Side-chain changes in a minibinder against Sphingomonadales ferredoxin

Target, ferredoxin from Sphingomonadales: MKHCIDLCHDCHRVCLETLAHCLSLGGKHAEAGHINALLDCITTCSACVDLMTRNSPIHAQMCATCAEACRRCAESCEAMDDPQCRRCAEVCRACEASCREMGALAHHHA

Starting minibinder: SSSEELRREARRLEREIAREYAELDYLKEALRKVEKKIKESGSSEYERIYKELKREERRVERKIRRLERELERIERELRR

All structures and binding effects here come from computation, not measurement.

Trial 1. With glutamine in place of the binder's Arg19, aspartate in place of Glu20 and histidine in place of Tyr46, the binding prediction is essentially no change. On helix 1, position 19 trades packing against target His9 for a hydrogen bond to Arg13, while position 20 stays peripheral. On helix 2, position 46 leaves target Leu23 for Ala32 and the Ala30 backbone. Binder Lys33 loses its hydrogen bond to target Ser24. These exchanges may cancel out, and the starting design remains the template, the best design so far.

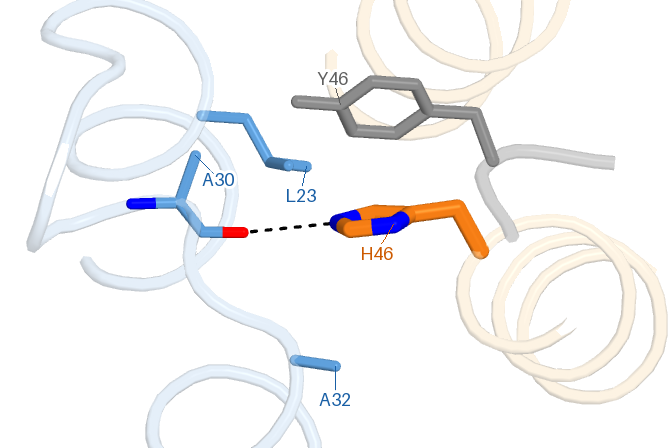
Histidine in place of Tyr46 near target Leu23, Ala30 and Ala32, with the old side chain gray, the new one orange and target residues blue. The close-ups each come from a single predicted structure, whose polar contacts are dashed; the text counts only contacts that most of the models share.

Trial 2. For the variant with asparagine in place of Glu16, Glu23 and Glu56, and tyrosine in place of Arg48, the interface is predicted to bind worse. In the template, Glu23 and Glu56 hydrogen-bond to target His12 from different helices, Arg48 bonds to target Asn36, and Glu16 only grazes target Thr53. Disturbing those bonds could explain the loss, but the variant cannot be placed reliably, so its contacts are unknown.

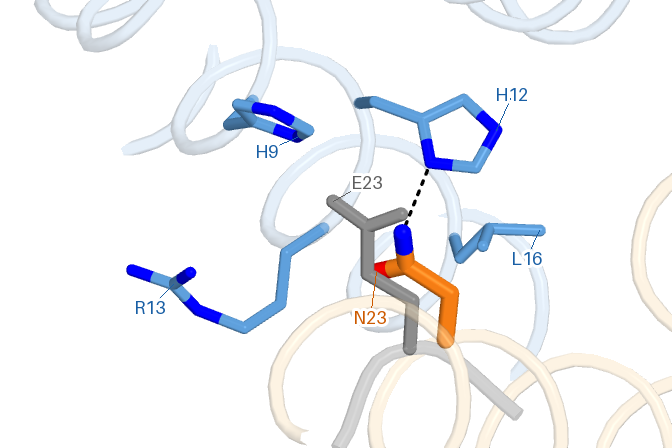
Asparagine in place of Glu23, with target His9, His12, Arg13 and Leu16.

Trial 3. The calculations indicate that tyrosine in place of Glu23, with histidine in place of Lys63, disfavors complex formation. Binder Lys63 forms a salt bridge with target Asp50, which a shorter, mostly neutral histidine is unlikely to preserve, and tyrosine brings a bulky ring toward target His12. No dependable bound structure emerges to test either idea.

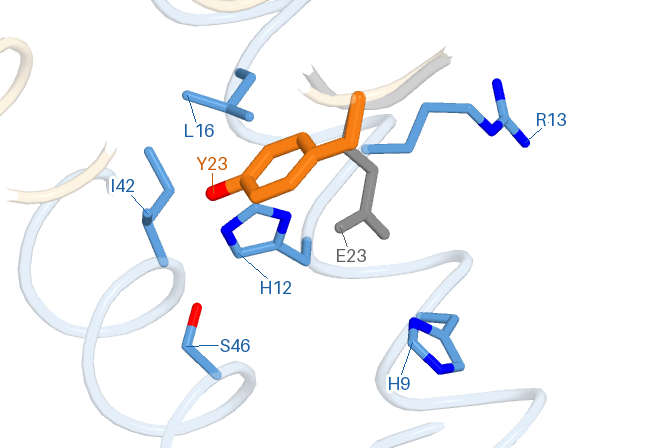
Tyrosine in place of Glu23, overlaid on the template's pose near target His12, Arg13 and Leu16.

Trial 4. Computed against the template, asparagine in place of Glu56 plus glutamate in place of Arg59 is strongly negative for binding. Binder Arg59 hydrogen-bonds to target Ser46 and pairs with Asp50, so reversing its charge plausibly turns attraction into repulsion. Shortening Glu56 may also cost its contacts with target His12 and Ile42, though the variant's placement is too uncertain to tell.

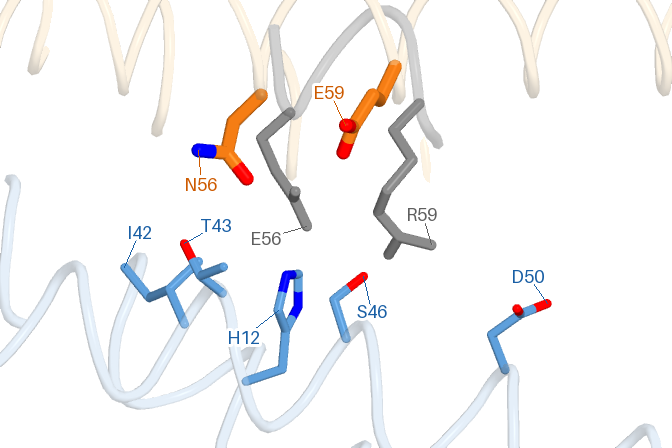
Asparagine in place of Glu56 and glutamate in place of Arg59, with target His12, Ile42, Ser46 and Asp50.

Trial 5. Tyrosine in place of Glu23, now with alanine in place of Val34, is predicted to reduce affinity. The template's Val34 rests against target Leu23, and alanine offers less nonpolar surface there. The model settles on no convincing complex. The tyrosine shared with trial 3 is a suspect, but neither trial isolates it.

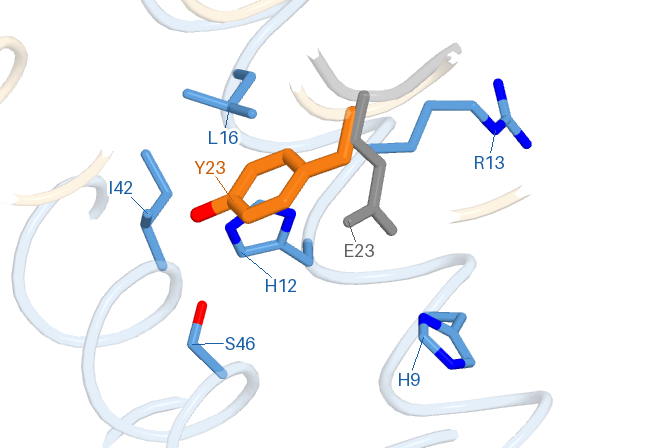
Tyrosine in place of Glu23, superimposed on the template's pose beside target His9, His12 and Leu16.

Trial 6. With leucine in place of Glu20 and tryptophan in place of Glu56, the binder is expected to hold the target more loosely than the template does. Glu20 hardly reaches target His9, so position 56 seems the likelier cause: a large indole replaces a carboxylate beside target His12 and Ile42. Without a trustworthy pose, crowding remains a guess.

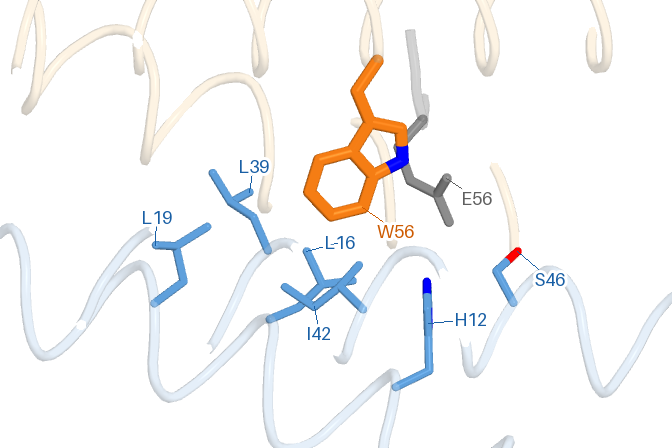
Tryptophan in place of Glu56, with target His12, Leu39 and Ile42.

Trial 7. The binding prediction for glutamine in place of Glu23, histidine in place of Leu27, asparagine in place of Lys33 and glutamate in place of Lys37 is a loss. In the template, these helix 1 residues meet a strip of the target comprising His12, Leu16, Ala20, Leu23 and Ser24. Polar histidine may be a poor partner for target Leu16, but the bound arrangement is unresolved and any of the changes could contribute.

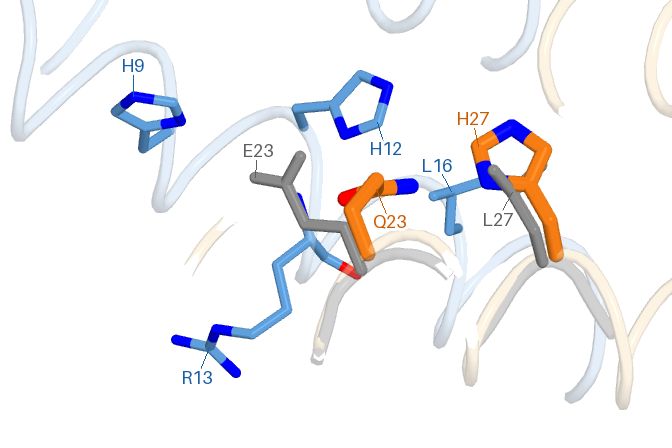
Glutamine in place of Glu23 and histidine in place of Leu27, overlaid on the template's pose near target His12 and Leu16.

Trial 8. For the variant with aspartate in place of Glu20, alanine in place of Glu23, arginine in place of Glu45 and tyrosine in place of Glu56, the modelled interface binds worse. The carboxylates that bond to target His12 are gone, as in trial 2, and the side chain lying against target Ala32 reverses charge. Again there is no reliable picture of the new contacts, and the starting design stays the template.

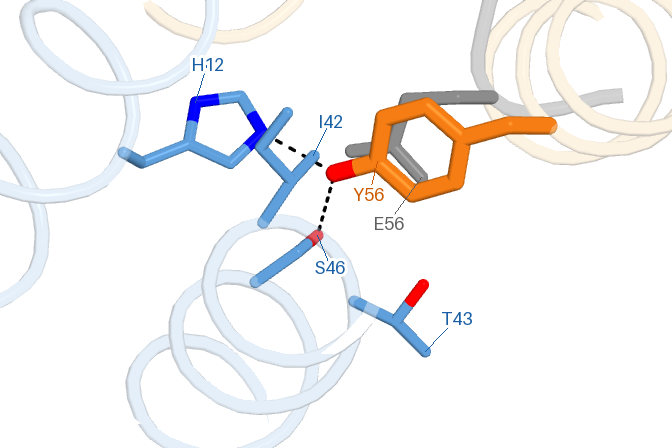
Tyrosine in place of Glu56, with target His12, Ile42, Thr43 and Ser46.

Trial 9. The calculations indicate that leucine in place of Tyr26, with glycine in place of Lys33, strongly favors complex formation. Leucine keeps the tyrosine's packing against target Leu16 and Glu17 but releases Arg13. Glycine gives up target Ala20 and Ser24 and only brushes Leu23. Elsewhere, binder Ala30 now meets target Ala20, binder Lys37 meets target Ala30, and binder Arg19 trades target His9 for a backbone hydrogen bond with Arg13. Smaller side chains may let helix 1 seat better, outweighing the loss of binder Leu53's packing against target Leu19 and binder Glu56's bond to target His12. Both changes enter the template.

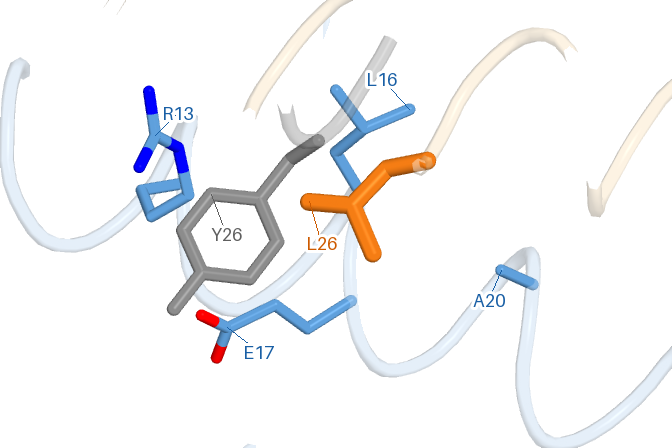
Leucine in place of Tyr26, with target Arg13, Leu16, Glu17 and Ala20.

Trial 10. Computed against this template, arginine in place of both Glu23 and Lys36 is strongly negative for binding. Glu23 now lies against target Leu16, while Lys36 has no lasting contact. A long, positive side chain at position 23 could crowd the interface or repel target Arg13, although the variant yields no credible pose to confirm it.

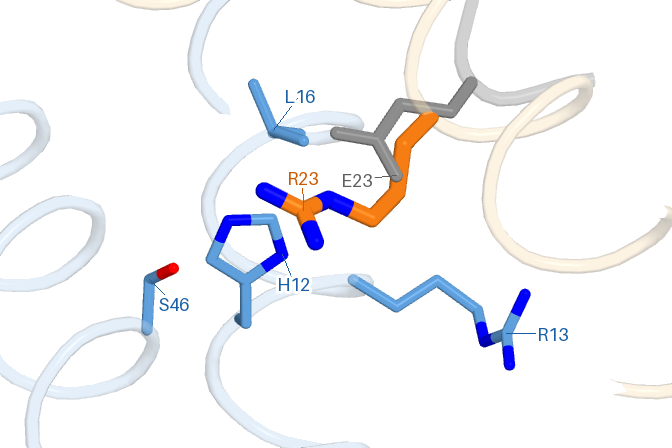
Arginine in place of Glu23, with target His12, Arg13, Leu16 and Ser46.

Trial 11. Glutamate in place of both Arg12 and Ala22, with leucine in place of Lys37, is predicted to enhance affinity. Position 37 moves from target Ala30 to Leu23, a nonpolar pairing that plausibly helps, though it is not tested alone. Binder Glu12 stays off the interface, and Glu22 only skims target Arg13. Binder Arg19 returns from target Arg13 to His9, binder Glu23 gains packing against target His12, and binder Tyr46 loses its contacts with target Ala32. All three changes are carried forward.

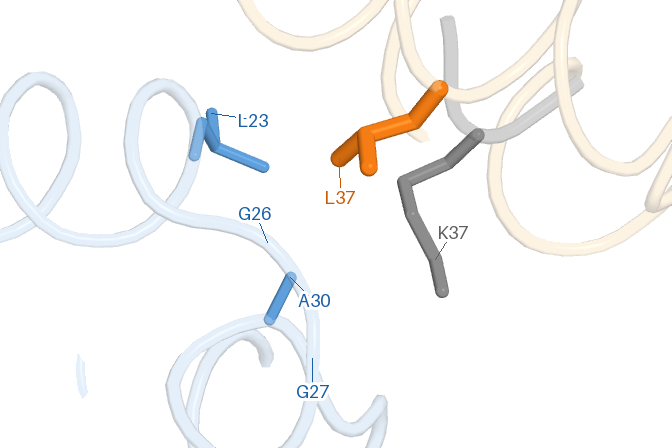
Leucine in place of Lys37, with target Leu23, Gly26, Gly27 and Ala30.

Trial 12. With tyrosine in place of both Arg19 and Lys36, and methionine in place of Leu26, the binder is expected to hold on more loosely than the template. Position 19 shifts from target His9 to Arg13, Met26 adds target Arg13 to leucine's partners, and Tyr36 finds no steady partner. Binder Glu22 and Glu23 gain salt bridges to target Arg13, but binder Ala30 loses target Leu19. Extra polar contacts may not repay poorer seating of the helix.

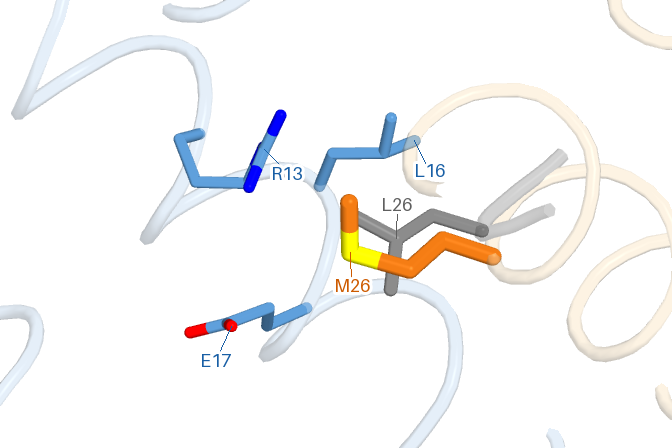
Methionine in place of Leu26, with target Arg13, Leu16 and Glu17.

Trial 13. The binding prediction for isoleucine in place of Leu53 and glutamine in place of Glu57 is no real change. Isoleucine firms up leucine's glancing contact with target Leu19, while position 57 stays out of contact. Binder Glu22 and Arg19 gain polar contacts with target Arg13 as Arg19 leaves target His9. The rearrangement appears to be an even trade, and the template stands.

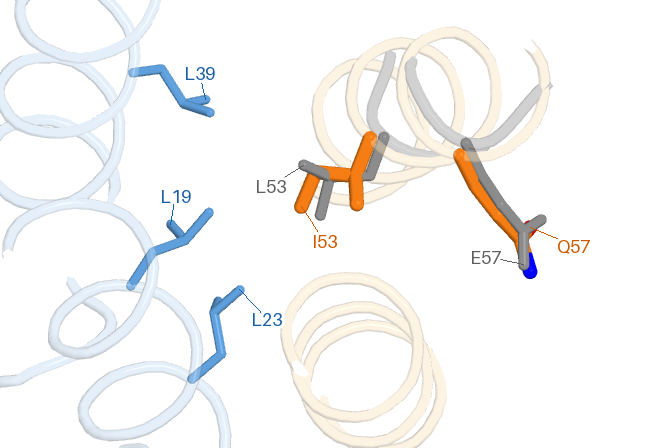
Isoleucine in place of Leu53 and glutamine in place of Glu57, with target Leu19, Leu23 and Leu39.

Trial 14. For the variant with threonine in place of Ser41 and alanine in place of Arg58, the interface is predicted to bind about the same. Neither position engages the target consistently before or after, which probably explains the indifference. The template is unchanged.

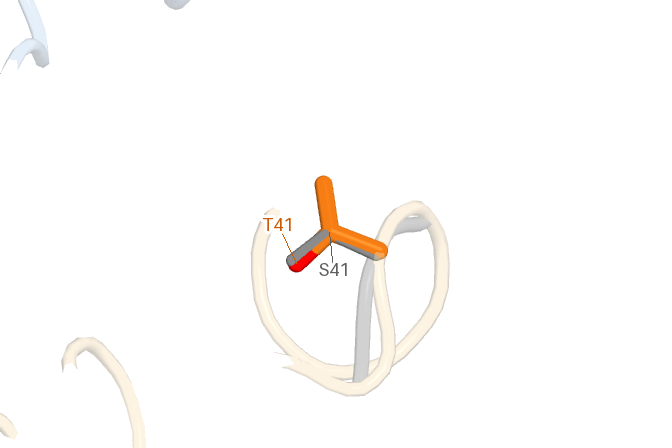
Threonine in place of Ser41, with no target residue near enough to show.

Trial 15. The calculations indicate that asparagine in place of Glu23, with glutamine in place of Leu26, strongly disfavors complex formation. Position 23 leaves target His12 and Leu16 to hydrogen-bond with Arg13, and Gln26 merely grazes target Arg13, Glu17 and Arg87. Both positions thus abandon target Leu16, suggesting that a new hydrogen bond is a poor substitute for covering this nonpolar side chain.

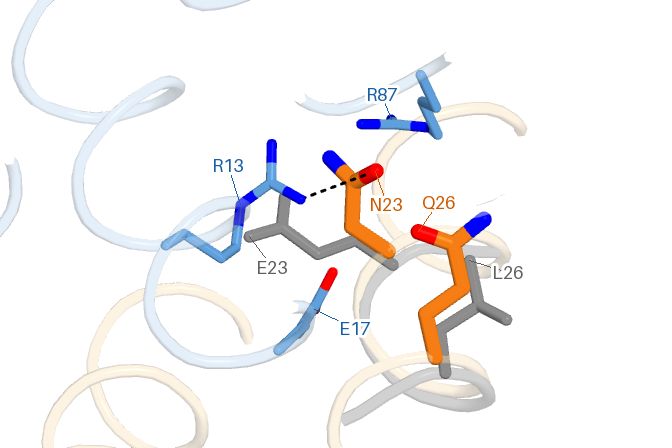
Glutamine in place of Leu26 and asparagine in place of Glu23 near target Arg13, Glu17 and Arg87, with the template overlaid on the new pose.

Trial 16. Computed against the template, glutamine in place of Arg8 plus methionine in place of Glu29 is flat for binding. Position 8 is off the interface, and methionine lies against target Ala20 as glutamate does. Binder Glu22 gains a salt bridge to target Arg13, perhaps offsetting packing lost at target His9, His12 and Leu19. Neither change is kept.

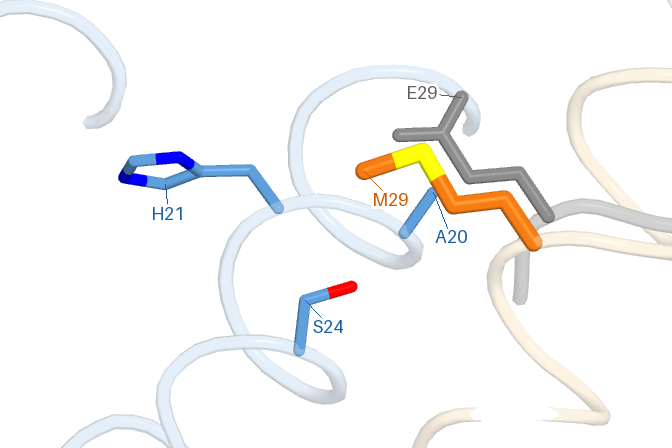
Methionine in place of Glu29, with target Ala20, His21 and Ser24.

Trial 17. Alanine in place of both Glu23 and Arg58, glutamine in place of Glu29 and lysine in place of Glu47 are together predicted to enhance affinity. Ala23 retains only light contact with target His12 and Leu16, as does Gln29 with target Ala20, and positions 47 and 58 remain uninvolved. The contacts do not explain the gain, though removing carboxylates from the interface might lower the cost of shedding water. All four changes are kept.

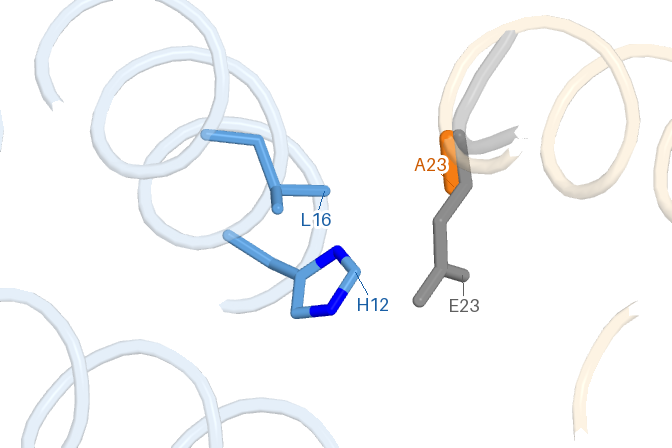
Alanine in place of Glu23, with target His12 and Leu16.

The best design combines the changes from trials 9, 11 and 17 and is predicted to bind far better than the start, with a confidently modelled interface.

Final sequence: SSSEELRREARELEREIAREYEALDLLKQALRGVEKLIKESGSSEYKRIYKELKREEARVERKIRRLERELERIERELRR

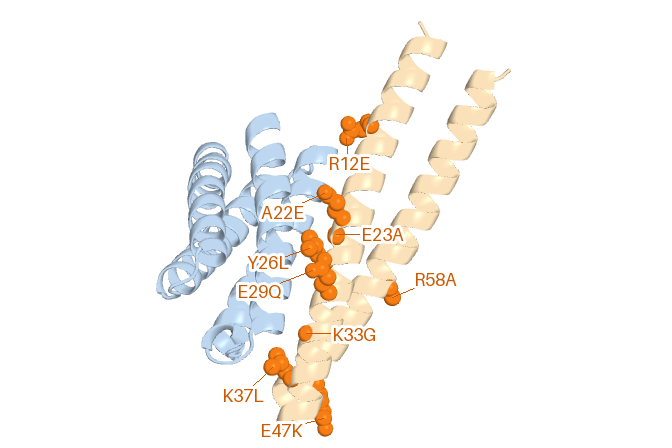
The whole final complex, with the target pale blue, the binder pale orange and side chains that differ from the start as orange spheres.

The predictions favor a compact, nonpolar face on helix 1. Binder Leu26 and Leu27 cover target Leu16, binder Ala30 fits against target Leu19 and Ala20, and binder Val34 and Leu37 meet target Leu23. At the polar end, binder Arg19 and Glu22 lie against target His9 and Arg13, respectively. From helix 2, Glu45 rests on target Ala32 and Ile49 on target Ile35, while Tyr46 and Arg48 supply hydrogen bonds to the target's Ala30 backbone and Asn36, respectively.

Small residues at binder positions 23 and 33 belong to the favored design, but each arrives with other changes, and alanine at 23 also appears in a losing variant of the starting design. The predictions argue against combinations that put tyrosine, arginine or an amide at binder position 23, make 26 or 27 polar, or replace Glu56, Arg59 or Lys63, though those last three are tested only in the starting design. Extra bonds to target Arg13 bring no consistent predicted benefit, so give priority to covering the target's nonpolar strip from Leu16 to Leu23.